Designing a minibinder against SdhE

The binder covers a mostly helical, positively charged patch on the FAD assembly factor SdhE from Piscirickettsiaceae, together with an adjoining loop. All structures here are computer-generated, and all binding effects are predicted from them rather than measured.

Target sequence: MTVESEQQLLQWKRLQFNCRRGNAEVEYLLSSYCHHLNPQNPHHRDQMDDLEALLSESDQTLFEWLLQSDTAESPGLIKIPDAFKPLIQAIRCFNRNMTT

Starting binder: NEEEEEEEEEGLSPAERVLLRILRDGDFTREEAEEIYEALKKYHPEIFEEYKYELEYMLEMFDKGEVDEDFMRKMRKRFRDILRLLRRQQ

Predicted starting complex, target first:
Amino acid sequence: MTVESEQQLLQWKRLQFNCRRGNAEVEYLLSSYCHHLNPQNPHHRDQMDDLEALLSESDQTLFEWLLQSDTAESPGLIKIPDAFKPLIQAIRCFNRNMTT
Amino acid sequence: NEEEEEEEEEGLSPAERVLLRILRDGDFTREEAEEIYEALKKYHPEIFEEYKYELEYMLEMFDKGEVDEDFMRKMRKRFRDILRLLRRQQ
């Protein structure tokens, strides 16, 4: 295992740790998505970086983006930055496919 | 309360024993964290697989000296969740 590979595995473990949230549904969505990522897969490296940036957001922000953003008619919701929109969609779609 | 703890420890797995002590004390060492890791790996593989990477991260944070109270609080919550799962299996 190389130093770079070891750093990616550490990053993935940190992602697992940071997916645990105060809201159980948010935690489930994030943890399920994170668990399917492979830190040794080059295709997943960008996804891991994007997820780490997303996980720096507060529990309230993630709750709004993951569970309430389908309602564009809810004024006062925190806007999803364009950079996060593909990831938010991927997390929600991944878990819908897993639950069916 | 030593008598109640002894009754609970009778019939408890090694992981349950360490978790109950940690949660009673509210603090834990790297050695105790490693003990939980090894006990879950050996005796409770389904729960171990769910939490193994978070437990590895915990041990790595101890090794790096990056453990603070916020991290400890989060880990205690994880330990309570794990203990609940262990008690359901008993």

The target's helix presents Leu10, Trp12, Lys13, Arg14, Gln16 and Phe17, and its loop presents Arg20 and Arg21. The binder meets them with its third and fourth helices. Every mutation is in the binder, and each mutant is built from and compared with the incumbent, the best design so far.

1. Is binding lost with tyrosine 53 to glycine? Yes, predicted binding declines sharply. Tyr53, on the third helix, lies against the target's Trp12 and Lys13, and the mutant has no reliable bound arrangement. Glycine probably costs both the ring's nonpolar contact and some helix stability. The starting design stays.

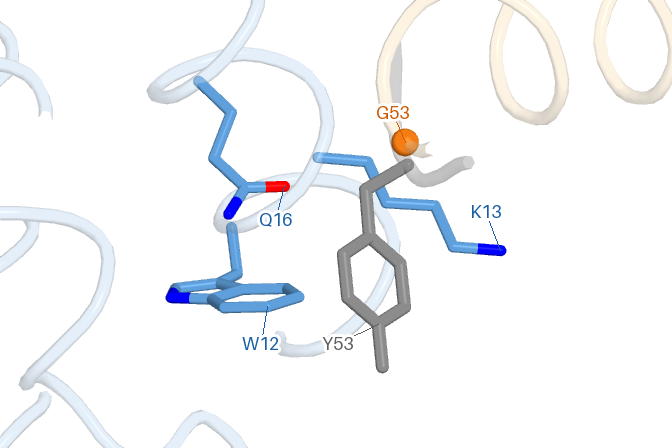
Tyrosine 53 to glycine beside target Trp12, Lys13 and Gln16, with the old side chain gray, the new orange and the target's residues blue. The close-ups each come from a single predicted structure, whose polar contacts are dashed; some don't hold up in repeat predictions, and the text doesn't count them.

2. Is the tyrosine 57 to phenylalanine mutant worse at binding than the incumbent? No, they are predicted to be comparable. Either ring, projecting from the third helix, rests against the target's Leu10, Lys13, Arg14 and Phe17, so the hydroxyl appears dispensable. Tyr57 is retained.

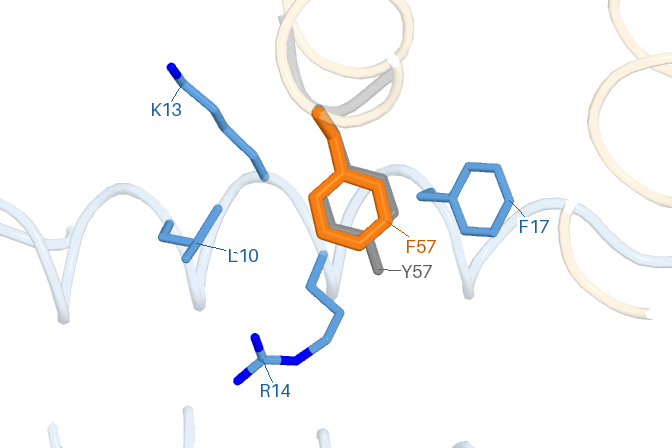
Tyrosine 57 to phenylalanine among target Leu10, Lys13, Arg14 and Phe17.

3. What is the predicted effect of arginine 78 to asparagine? Positive, and large. Arg78, on the fourth helix, hydrogen-bonds to the backbone of target Phe17 but puts a positive charge beside target Arg20. Asparagine gives up the bond and still touches Arg20, so relief of repulsion is a likely benefit. Elsewhere, the binder's Tyr53 reaches target Gln16, its Lys64 reaches Leu10, and its Lys74 hydrogen-bonds to Asn18. This mutant becomes the incumbent.

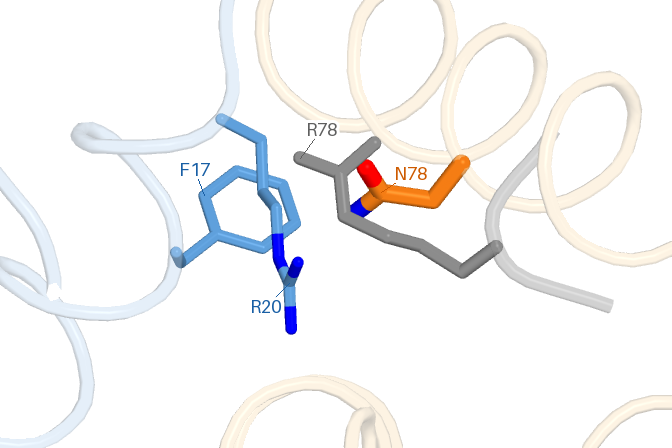
Arginine 78 to asparagine near target Phe17 and Arg20.

4. Is binding lost with glutamate 54 to proline? Yes, it declines in the prediction. Glu54, on the third helix, touches the target's Gln16 and Phe17 and forms a salt bridge with Arg20. Proline keeps only the first two contacts and may distort the helix. The binder's Tyr51 gains a hydrogen bond to Arg20, but its Glu50 loses a backbone hydrogen bond there, and Lys64 leaves Leu10. The mutation is dropped.

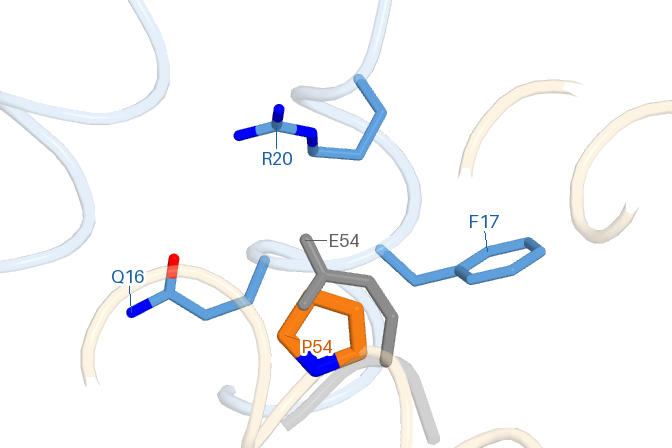
Glutamate 54 to proline facing target Gln16, Phe17 and Arg20.

5. Is the mutant combining alanine 33 to isoleucine and glutamate 50 to alanine worse at binding than the incumbent? No, it is predicted to be better. Position 33, on the second helix, has no lasting target contact either way. Position 50, on the third, loses its salt bridge to target Arg20 but keeps the backbone hydrogen bond. The binder's Met58 now meets target Phe17, while its Lys64 leaves Leu10 and its Lys74 no longer bonds to Asn18. These contacts do not clearly explain the gain, and neither mutation can be credited alone. Both enter the new incumbent.

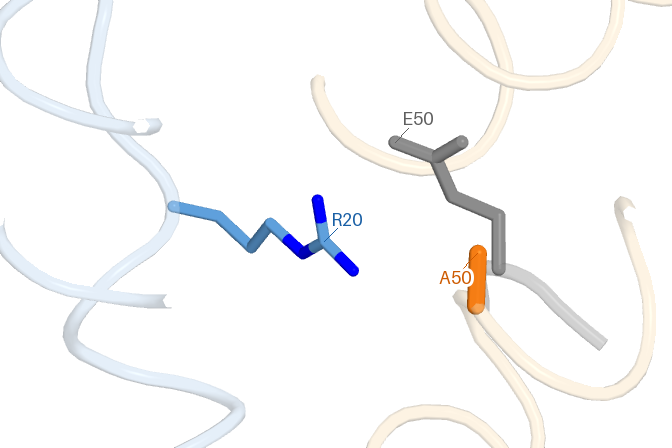
Glutamate 50 to alanine next to target Arg20.

6. What does glutamate 54 to proline do to binding in this new background? The predicted effect is negative. Proline touches the target's Gln16, Phe17 and Arg20, but the salt bridge goes, as does the backbone hydrogen bond from binder Ala50 to Arg20. Proximity to the arginine seems a poor substitute for these polar interactions. Glu54 stays.

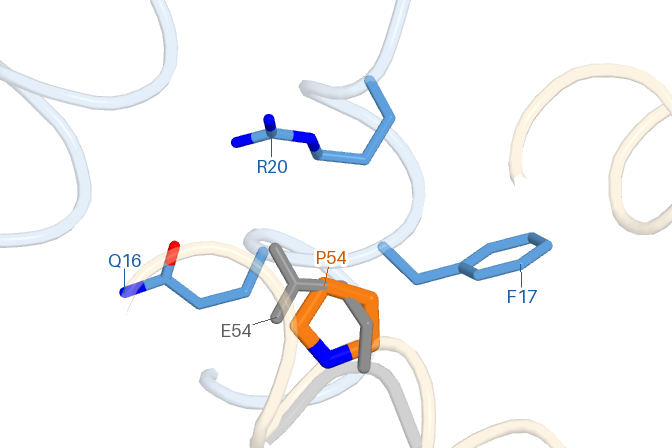
Glutamate 54 to proline with target Gln16, Phe17 and Arg20.

7. Is binding lost with glutamate 60 to threonine? Yes, predicted binding falls steeply. Glu60, on the third helix, forms a salt bridge with target Lys13, and the mutant cannot be placed on the target with confidence. Threonine is shorter, uncharged and less suited to a helix, and any of these could matter. Glu60 stays.

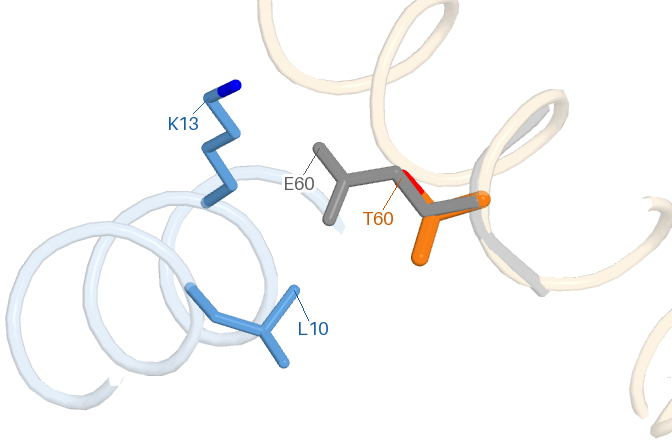
Glutamate 60 to threonine, overlaid on the incumbent's pose, near target Leu10 and Lys13.

8. Is the mutant with tyrosine 53 to glycine and glutamate 54 to proline worse at binding than the incumbent? Yes, far worse in the model. Gly53 only grazes the target's Lys13 and Gln16, leaving Trp12. Pro54 keeps Gln16 and Phe17 but loses Arg20, as does the backbone of binder Ala50. Each mutation has already fared poorly alone, and adjacent helix breakers may compound the damage. Neither is kept.

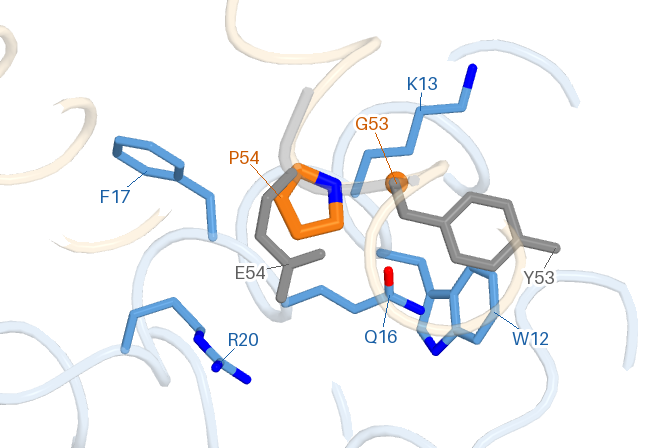
Tyrosine 53 to glycine and glutamate 54 to proline opposite target Trp12, Lys13, Gln16, Phe17 and Arg20.

9. What is the predicted effect of tyrosine 53 to glycine together with lysine 77 to arginine? Strongly negative. In the incumbent, Lys77 on the fourth helix touches target Arg21, hydrogen-bonds to its backbone and forms a salt bridge with target Glu27. The mutant yields no trustworthy complex. Losing the ring at 53 could suffice to explain this, so little can be said about arginine. Both are discarded.

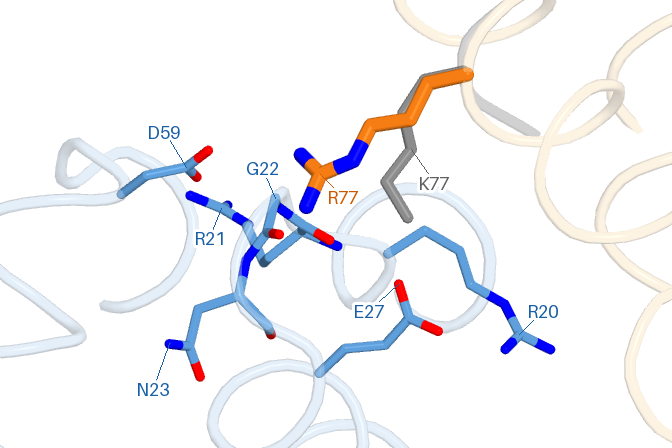
Lysine 77 to arginine, overlaid on the incumbent's pose, with target residues including Arg20, Arg21 and Glu27.

10. Is binding lost with aspartate 70 to glutamate plus lysine 77 to arginine? No, it is predicted to be preserved. Position 70, on the fourth helix, makes no persistent target contact with either acid. Arg77 still touches target Arg21, loses the bridge to Glu27, and hydrogen-bonds to the backbone of Arg20 instead of Arg21. The loop seems to accept either long, basic side chain. The incumbent is unchanged.

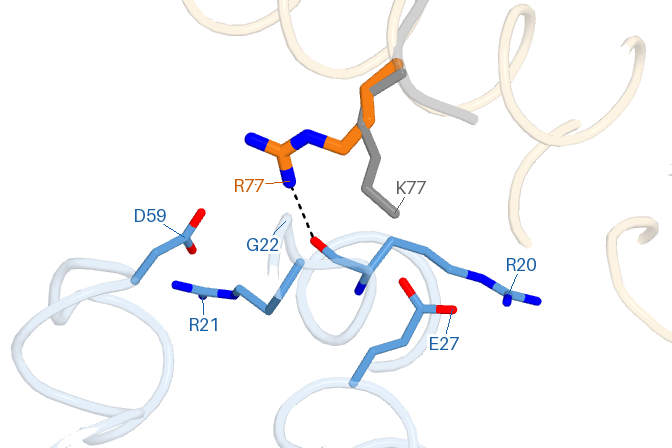
Lysine 77 to arginine with target residues including Arg20, Arg21 and Glu27.

11. Is the mutant with glutamate 60 to glutamine and phenylalanine 71 to valine worse at binding than the incumbent? Yes, it is predicted to be much worse. Glutamine removes the charge that pairs with target Lys13, while valine removes a fourth-helix ring that rests on target Phe17. No dependable pose emerges, and either loss could be responsible. Neither mutation is kept.

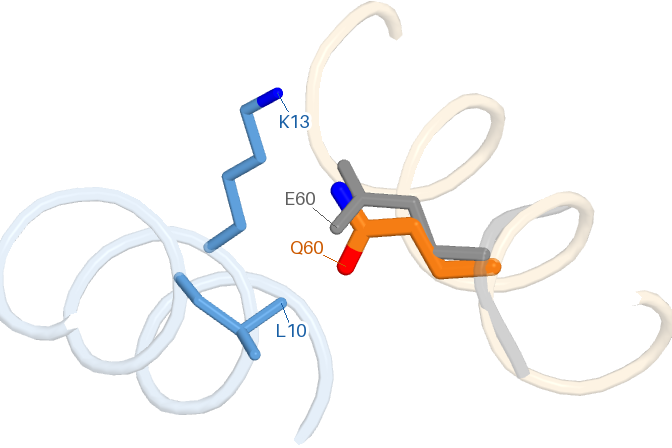
Glutamate 60 to glutamine, overlaid on the incumbent's pose, near target Leu10 and Lys13.

12. What effect does aspartate 27 to serine have on binding? A large negative one, by prediction. This binder loop position has no stable target contact before or after, so contacts do not explain the result. An effect on the binder's fold or overall charge is possible. Asp27 stays.

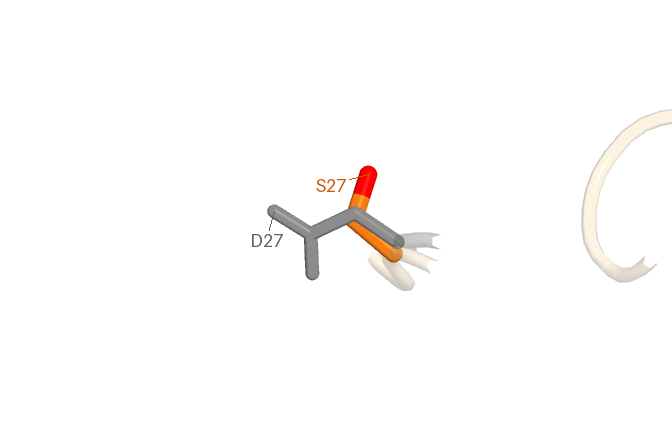
Aspartate 27 to serine, with the old binder overlaid on the new pose and no target residue near enough to draw.

13. Is binding lost with phenylalanine 71 to isoleucine and asparagine 78 to aspartate? Yes, computed binding declines greatly. Ile71 scarcely reaches target Phe17, where the ring made firm contact. Position 78 only brushes the target's Phe17 and Arg20, both in this incumbent and in the mutant. Poorer packing is a plausible cause, but the two effects are mixed. Both mutations are dropped.

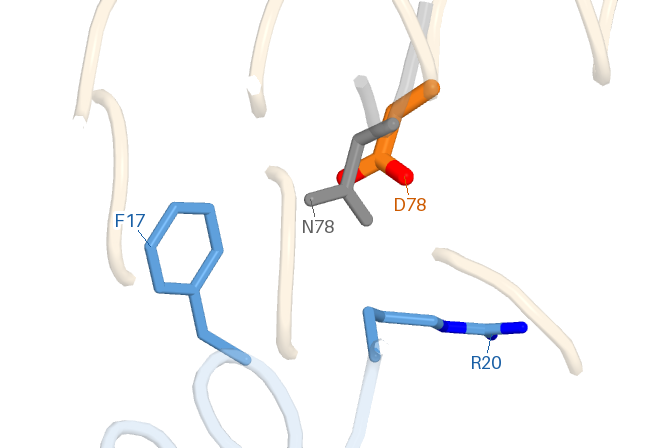
Asparagine 78 to aspartate near target Phe17 and Arg20.

14. Is the tyrosine 53 to glycine mutant worse at binding than the present incumbent? Yes, far worse in the prediction. Without the ring against the target's Trp12 and Lys13, there is again no reliable pose. The mutations adopted since the start do not compensate, and Tyr53 stays.

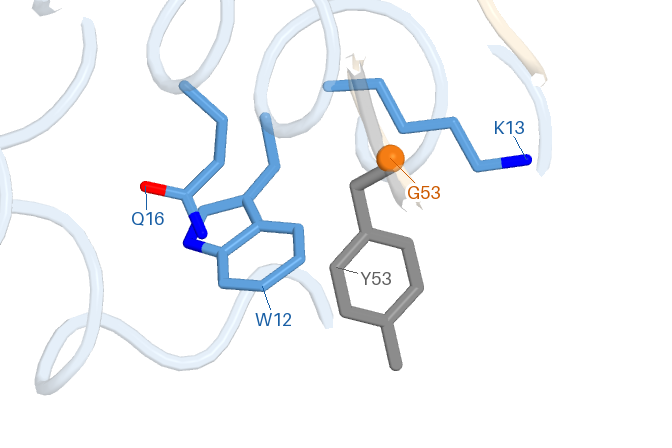
Tyrosine 53 to glycine, overlaid on the incumbent's pose, beside target Trp12, Lys13 and Gln16.

15. What is the predicted effect of asparagine 78 to aspartate alone? Negative. Both side chains make only glancing contact with the target's Phe17 and Arg20, and no salt bridge forms, so contacts leave the decline unexplained. It is milder than in mutant 13, suggesting that Ile71 added harm there. Asn78 stays.

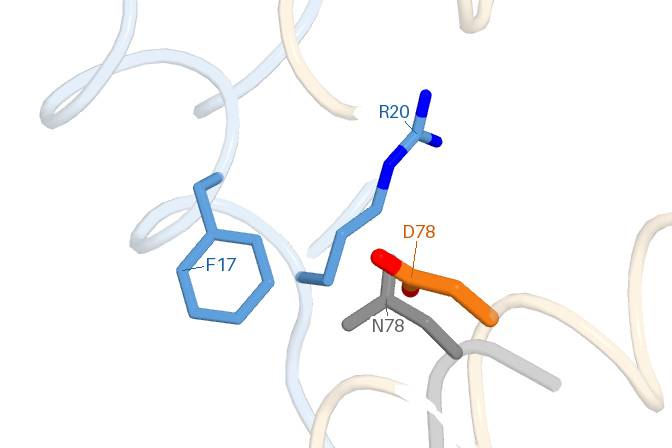
Asparagine 78 to aspartate beside target Phe17 and Arg20.

16. Is binding lost with glutamate 54 to aspartate? No, it is expected to be preserved. The shorter acid loses packing against the target's Gln16 and Arg20 but keeps the Phe17 contact and the Arg20 salt bridge. Charge seems to matter more than length here. Glu54 is retained.

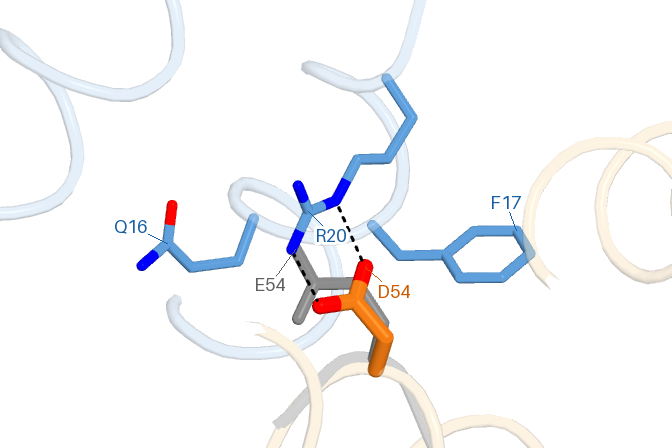
Glutamate 54 to aspartate facing target Gln16, Phe17 and Arg20.

The best design is mutant 5, carrying alanine 33 to isoleucine, glutamate 50 to alanine and arginine 78 to asparagine. Its interface is modelled with confidence, and it is predicted to bind far better than the start.

Final binder: NEEEEEEEEEGLSPAERVLLRILRDGDFTREEIEEIYEALKKYHPEIFEAYKYELEYMLEMFDKGEVDEDFMRKMRKNFRDILRLLRRQQ

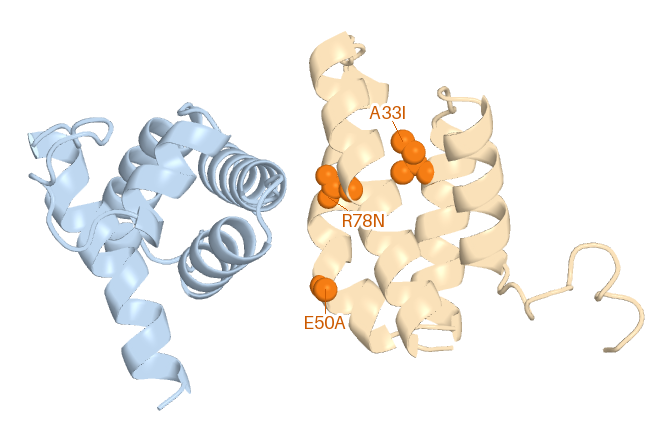
The final complex, with the target pale blue, the binder pale orange and the side chains that differ from the start as orange spheres.

Against this target, the predictions favor aromatic packing flanked by acids. The binder's Tyr53 covers target Trp12 and Lys13, while tyrosine or phenylalanine at 57 joins Met58, Phe71, Lys74 and Met75 around target Phe17. Glutamate or aspartate at binder position 54 pairs with target Arg20, and the binder's Glu56 and Glu60 pair with Lys13, although 56 was never varied. Lysine or arginine at 77 suits the target's loop. At 78, neutral asparagine is favored over arginine or aspartate, and position 50 can do without its charge.

The predictions argue against glycine at 53, proline at 54, threonine at 60 and serine in place of the binder's Asp27. They also caution against glutamine at 60 and smaller branched side chains at 71, though these appeared only in double mutants.